# Side-chain swaps in a minibinder against a DUF2004 protein

The target is a bacterial DUF2004 domain-containing protein.

Target sequence: MDIEDFDFYEDDEGISVNIVFDIFNENKIKVIYLESDSSDEKMVSDINFILKNQNEFLKLSEERIASYVYSVYKNKDVSFKLMKVYISPDIENEFGFLFRWSGDTEHGIGIKFSGLSVKKIGSSEIAFL

Starting binder sequence: MTATERAQAIIEEYRRLGVSSDSQFDAARIRVLRALADESEEVKARYVAALKAVFDEQARRRGEPPKRFNPLRD

Here is the predicted structure of the unmutated complex.
């Protein structure tokens, strides 16, 4: 998709767009461009990269969330929902995924990706820091 | 500009705006934490508390409850 195909808007969180990531969610997901006052080709390129690789991102997310929830909460029954994606304007191929999960609907789980590698998993702040 | 100076500038920006919405608090908290990304947890907590105090005072003047951070908010 090209830059003109996206309906970017600005709100309290910054430059944003709502995208359907079919593999994750039937509903649109808010994608936020961190600390930028305008959309650009990098934001579009990163969205297209995520769209192209959704199956691998889901697989990695499932594996790491299950491990994290078990290690921290000793809970084996996990369902989760992707809520937001954060894109870094300055760091190449860095994405933050913010999840709601069955045991915590307020604070969430964040995964920081570098390309198709999990860089860090933790609380929601991992997704946007 | 140092990280703490940047965080303070963000707090003063929101003080000047006079805002109290939950979504603005969530966004402001993210901005403050990003400015302080390399700082200690003690420093982060201090500036987040200062930001919350600004929002809570503005909310109080409007008869609204204290603000809570919820990044999962729709």
């Amino acid at each position: 998709m090209d830059i003109e195909d996206f309906d970017f808007y600005e709100d309290d969180e910054g430059i944003s767009v709502n995208i359907v990531f079919d593999i994750f969610n039937e509903n649109k997901i808010k994608v936020i461009y961190l600390e930028s006052d305008s959309s650009d080709e990098k934001m579009v390129s990163d969205i297209n990269f995520i769209l192209k690789n959704q199956n691998e991102f889901l697989k990695l997310s499932e594996e790491r969330i299950a491990s994290y929830v078990y290690s921290v909460y000793k809970n084996k029954d996990v369902s989760f929902k992707l809520m937001k994606v954060y894109i870094s304007p300055d760091i190449e191929n860095e994405f933050g995924f913010l999840f709601r999960w069955s045991g915590d609907t307020e604070h969430g789980i964040g995964i920081k990706f570098s390309g198709l590698s999990v860089k860090k998993i933790g609380s929601s702040e991992i997704a946007f820091l | 500009m140092t990280a703490t100076e940047r965080a303070q500038a963000i707090i003063e920006e929101y003080r000047r705006l006079g805002v109290s919405s939950d979504s603005q608090f969530d966004a402001a908290r993210i901005r403050v934490l990003r400015a302080l990304a390399d700082e200690s947890e003690e420093v982060k907590a201090r500036y987040v508390a200062a930001l919350k105090a600004v929002f809570d005072e503005q909310a109080r003047r409007r008869g609204e409850p204290p603000k809570r951070f919820n990044p999962l908010r729709d």

All structures and binding effects here are computed estimates, untested by experiment.

## The binder's loops

If we make V19L, do we lose affinity?

Result: No, predicted affinity stays about the same. Binder Val19 sits in a loop with no lasting target contact, and the longer leucine finds none either. Elsewhere, binder Leu72 picks up a contact with target Gly108, to no clear benefit. The starting design remains the incumbent, the best design so far and the basis for the next candidate.

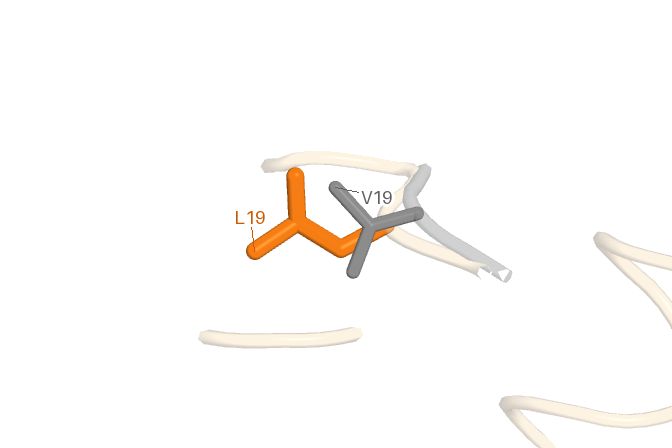
V19L, with no target residue near enough to draw; close-ups show the old side chain in gray, the new in orange and target residues in blue. The close-ups each come from a single predicted structure, whose polar contacts are dashed; some don't hold up in repeat predictions, and the text doesn't count them.

What does L72P do to binding?

Result: It impairs predicted binding. Binder Leu72, in the C-terminal loop, nestles against target Met83, Leu98, Arg100, Thr105 and Glu106. With proline there, the binder cannot be placed reliably on the target. Proline has less reach and restricts the backbone, either of which could unseat this loop. Leu72 stays.

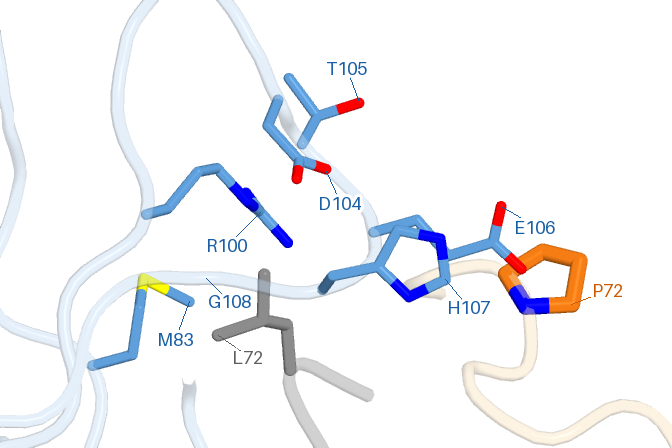
L72P, laid onto the earlier design's pose, near target Met83, Arg100, Thr105 and Glu106.

## Helix 2 and the target's Phe128

Up, down or flat: where does binding go after I30Q?

Result: Down, by prediction. Ile30, on binder helix 2, rests against target Phe128, whereas the glutamine candidate has no dependable docked arrangement. A polar amide is probably a poor substitute for hydrocarbon beside this aromatic ring. The swap is dropped.

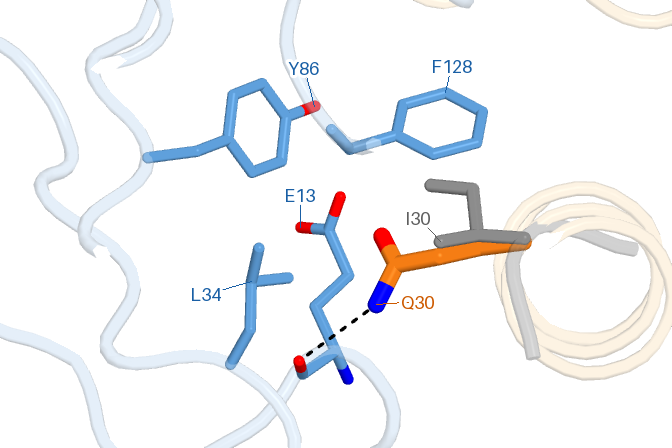
I30Q beside target Glu13, Leu34, Tyr86 and Phe128.

Would R34N hurt the binder's grip on the target?

Result: Yes, it is predicted to weaken binding greatly. From helix 2, binder Arg34 lies against target Leu34, Glu35 and Leu129, forms a salt bridge with Glu35 and hydrogen-bonds to the backbone of Phe128. The asparagine candidate yields no trustworthy complex. Short and neutral, asparagine presumably supplies neither the reach nor the charge these interactions need. Arg34 stays.

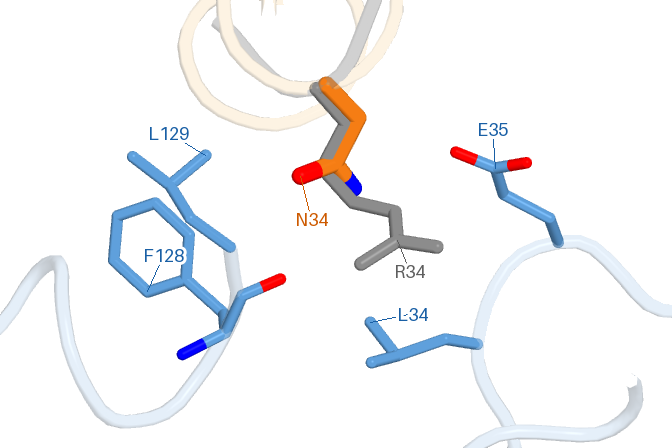
R34N, laid onto the earlier design's pose, with target Leu34, Glu35, Phe128 and Leu129.

In which direction does I30V shift affinity?

Result: Upward; predicted affinity rises. Binder Val30 keeps isoleucine's contact with target Phe128 and adds one with Glu13. Binder Tyr14 gains a hydrogen bond to target Asp12, binder Arg31 settles against the same aspartate, and binder Pro71 meets target His107. In exchange, binder Ser23 loses its hydrogen bond to Asp12, and binder Phe69 leaves Phe128.

Valine is still nonpolar but one carbon smaller, which may let helix 2 seat more comfortably. This candidate becomes the incumbent.

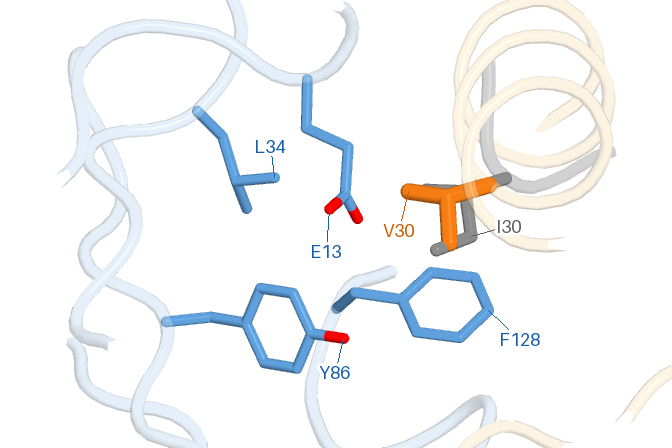
I30V among target Glu13, Leu34, Tyr86 and Phe128.

## Around the target's Asp12

True or false: R31K makes this a weaker binder.

Result: True, it is predicted to be weaker. Arg31, on binder helix 2, leans on target Asp12, which lysine only grazes. Also lost are binder Tyr14's hydrogen bond to Asp12 and the contacts of binder Val30 and Pro71 with target Glu13 and His107, respectively. Since the positive charge is preserved, arginine's length and broad guanidinium group seem to matter. Arg31 stays.

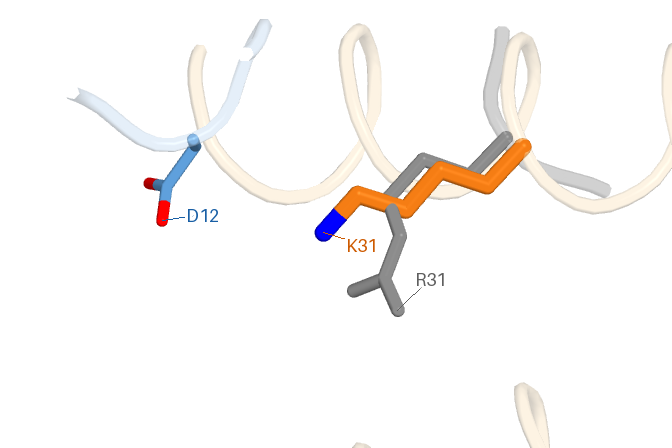
R31K next to target Asp12.

If we make Y14R, do we lose affinity?

Result: Yes, computed affinity falls. Tyr14, on binder helix 1, both touches and hydrogen-bonds to target Asp12. Arginine makes no stable contact, despite its complementary charge. Binder Val30, Arg31 and Pro71 also part from target Glu13, Asp12 and His107, respectively, although binder Phe69 returns to target Phe128. Placement of the hydrogen-bond donor appears to count for more than charge. The incumbent stands.

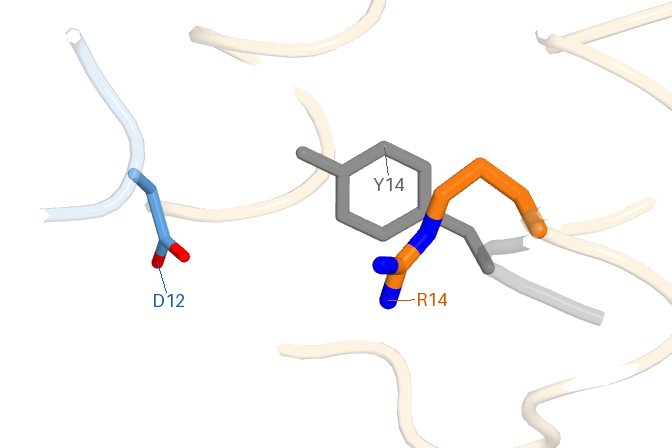
Y14R with target Asp12.

What does A27L do to binding?

Result: It severely impairs predicted binding. Ala27, on binder helix 2, sits against target Asp12 and Glu13. With leucine, no convincing binding position emerges. The likely explanation is that this acidic loop passes close enough to suit a methyl group but not a bulky hydrophobe. Ala27 stays.

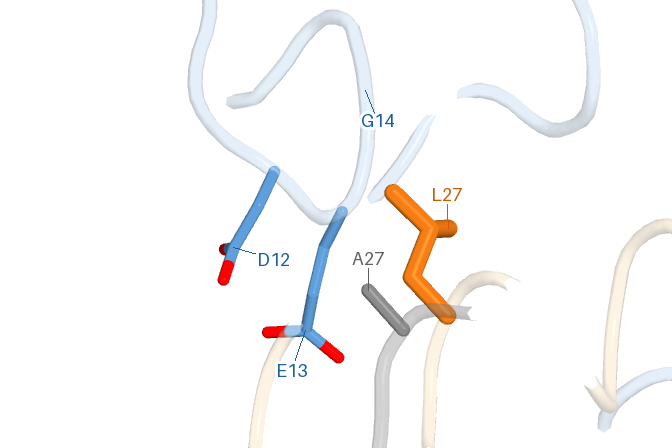
A27L facing target Asp12, Glu13 and Gly14.

Up, down or flat: where does binding go after Y14F?

Result: Down, in the prediction. Phenylalanine lacks only the hydroxyl of binder Tyr14, yet loses both the hydrogen bond and the packing with target Asp12. As with Y14R, binder Arg31 and Pro71 leave target Asp12 and His107, while binder Phe69 regains target Phe128. Together, these candidates suggest that the ring serves to hold a hydroxyl where the aspartate can accept its bond. Tyr14 stays.

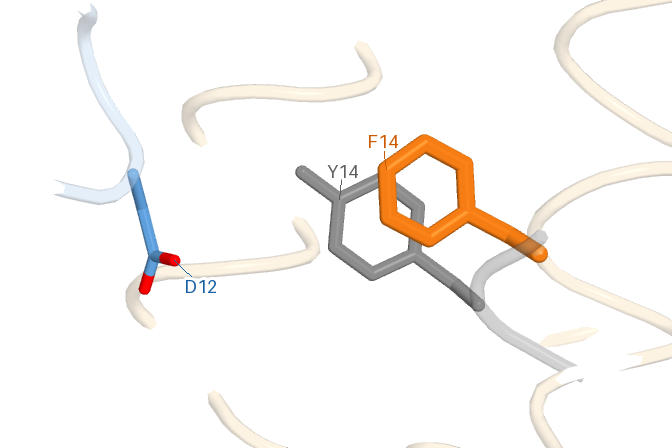
Y14F with target Asp12.

## Facing the target's Glu125 and Phe128

Would R29L hurt the binder's grip?

Result: No, it is expected to improve it. Arg29, on binder helix 2, forms a salt bridge with target Glu125, while leucine has no persistent target partner. The gains appear in the binder's C-terminal loop: Phe69 meets target Phe128, and Pro71 trades target His107 for Leu98.

The contacts do not fully explain the improvement. Leucine may help the binder's own packing, and an exposed salt bridge is often worth little in water. The incumbent now carries R29L+I30V.

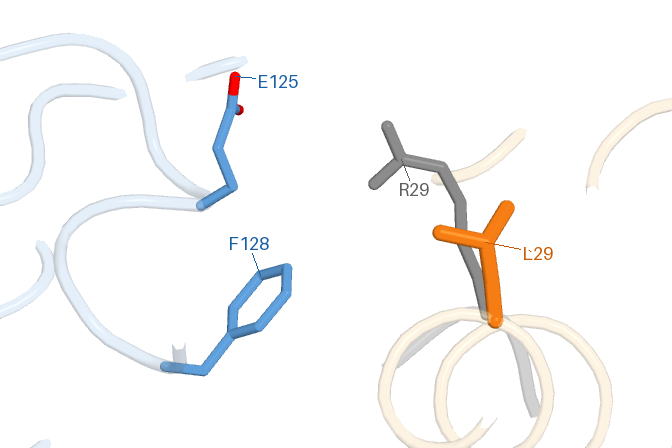
R29L near target Glu125 and Phe128.

In which direction does F69D shift affinity?

Result: Downward; modelled affinity drops. The binder's loop residue Phe69 lies against target Phe128, whereas aspartate puts a negative charge near target Glu106. Binder Pro71 loses its backbone hydrogen bond to target Lys84 and its contact with Leu98, and binder Leu72 slips off target Arg100. Binder Glu41 also ends up near target Glu125. Repulsion and lost aromatic packing plausibly combine to unsettle the loop. Phe69 stays.

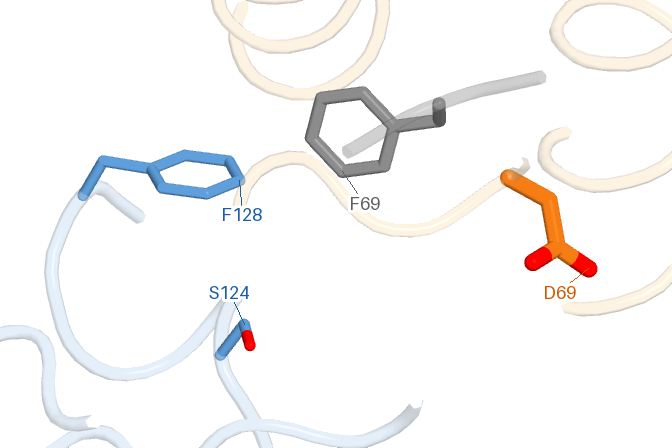
F69D beside target Ser124 and Phe128.

True or false: L33W weakens binding.

Result: True, predicted binding is weaker. Leu33, on binder helix 2, touches target Phe128, and tryptophan extends that footprint to Glu125 and Leu129. However, binder Tyr14 loses its hydrogen bond to target Asp12, and binder Val30 loses target Glu13. The large ring may shift the binder away from that acidic loop, costing more than the added surface repays. Leu33 stays.

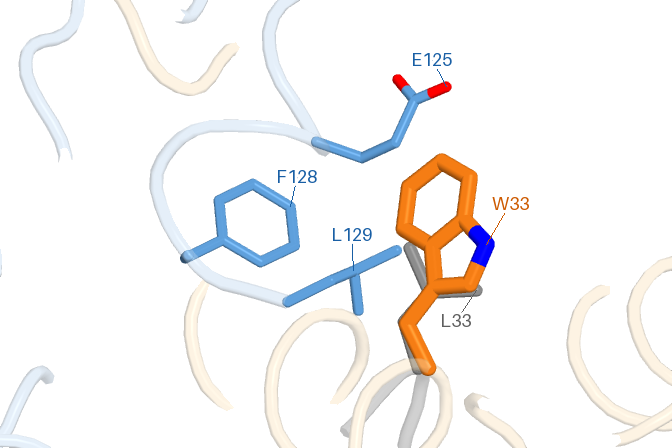
L33W with target Glu125, Phe128 and Leu129.

If we make P71L, do we lose affinity?

Result: No, we are predicted to gain it. The binder's loop residue Pro71 contacts target Leu98 and Ser124, and its backbone hydrogen-bonds to target Lys84. Leucine gives these up to lie against target Phe128, while binder Gln24 gains a hydrogen bond to target Asp12.

There are other costs: binder Ala27, Phe69 and Asn70 leave target Asp12, Phe128 and Glu106, respectively, and binder Glu41 nears the like-charged target Glu125. The new nonpolar packing and hydrogen bond may outweigh these. The incumbent becomes R29L+I30V+P71L.

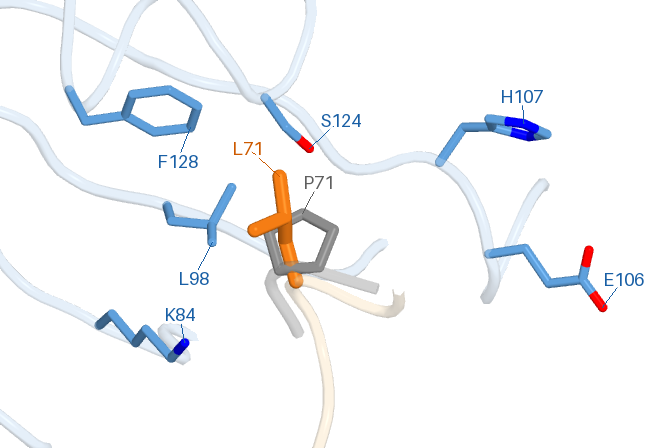
P71L among target Lys84, Leu98, Glu106, His107, Ser124 and Phe128.

## The face of helix 2 and the binder's tail

What does V30K do to binding?

Result: It sharply impairs predicted binding. Binder Val30 fits against target Glu13 and Phe128. Lysine keeps Phe128, reaches target Leu34 and hydrogen-bonds to the backbone of Glu13. At target Asp12, binder Ser23 gains a hydrogen bond and Ala27 a contact, but binder Tyr14 and Gln24 lose their hydrogen bonds and Arg31 pulls away. As with glutamine, a long polar side chain seems ill suited to this snug, partly aromatic site. Val30 stays.

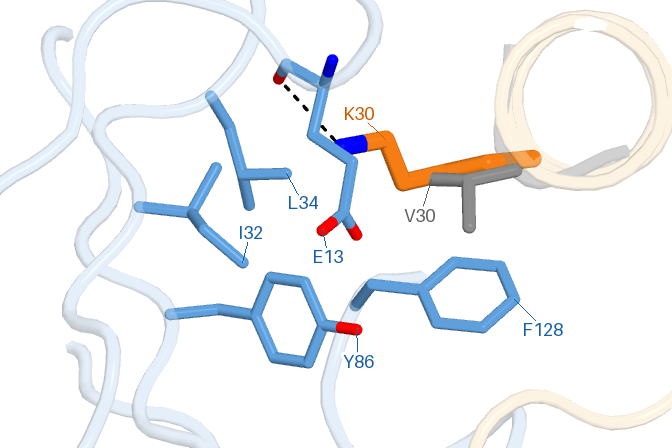
V30K among target Glu13, Ile32, Leu34, Tyr86 and Phe128.

Up, down or flat: where does binding go after D74Q?

Result: Roughly flat, by prediction. The binder's terminal Asp74 forms a salt bridge with target Arg100, while glutamine rests on target Met83 instead. Binder Leu72 also loses its backbone hydrogen bond to Arg100 and its contact with target His107. The new packing may compensate, or these interactions near the chain end may contribute little. The incumbent is kept.

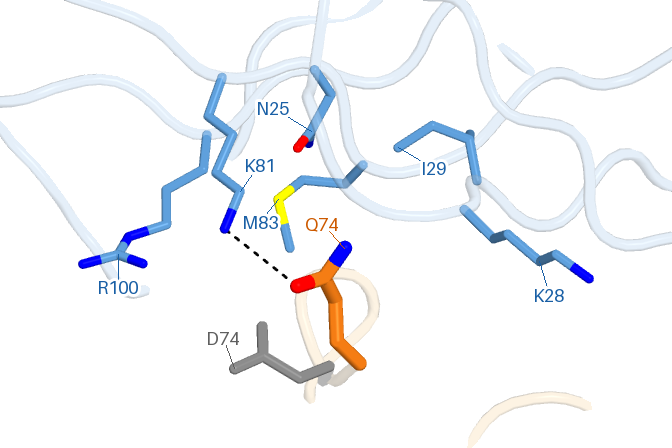
D74Q near target residues including Lys28, Lys81, Met83 and Arg100.

Would A27F hurt the binder's grip?

Result: Yes, modelled binding is far weaker. Binder Ala27 touches target Glu13, and phenylalanine covers Asp12 as well. Binder Ser23 gains a hydrogen bond to Asp12, but binder Tyr14 loses its own, and binder Val30 and Arg31 leave Glu13 and Asp12, respectively. As with A27L, bulk here probably crowds the target loop away from its other partners. The swap is dropped.

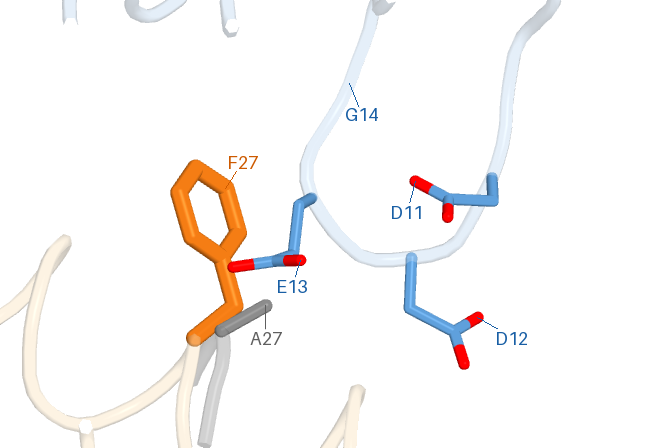
A27F facing target Asp11, Asp12, Glu13 and Gly14.

## The whole interface

The best design overall is R29L+I30V+P71L. It is predicted to bind far better than the starting design, with a confidently modelled interface.

Final binder sequence: MTATERAQAIIEEYRRLGVSSDSQFDAALVRVLRALADESEEVKARYVAALKAVFDEQARRRGEPPKRFNLLRD

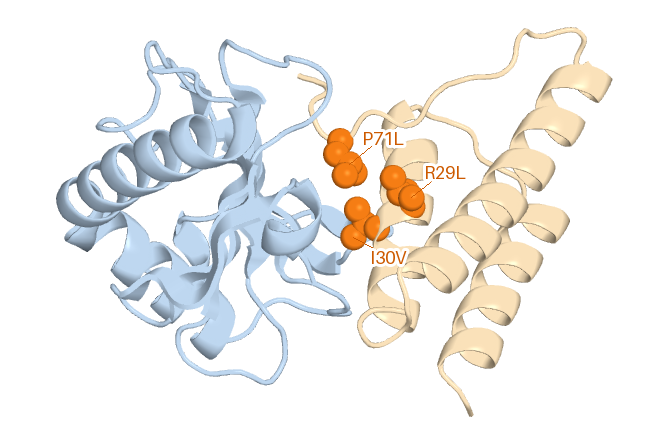
The final complex, with the target in pale blue, the binder in pale orange and side chains that differ from the start as orange spheres.

Around target Phe128, the predictions favor modestly sized aliphatic side chains: binder Val30, Leu33 and Leu71. Beside them they favor the long, positive binder Arg34, which reaches both target Glu35 and the Phe128 backbone. At binder position 29, leucine is preferred to a salt-bridging arginine.

At the target's Asp12 and Glu13 loop, they favor a small binder Ala27, hydrogen bonds from binder Tyr14 and Gln24, and packing from binder Arg31. In the binder's tail, Leu72 supplies nonpolar bulk near target Leu98 and Arg100. Binder Arg68 and Asp74 pair with target Glu106 and Arg100, although Arg68 is never varied and Asp74 appears replaceable.

The predictions disfavor bulk at binder positions 27 and 33, long polar side chains at 30, a short neutral one at 34, negative charge at 69 and proline at 72. They also warn against adding local contacts at the expense of the network around target Asp12.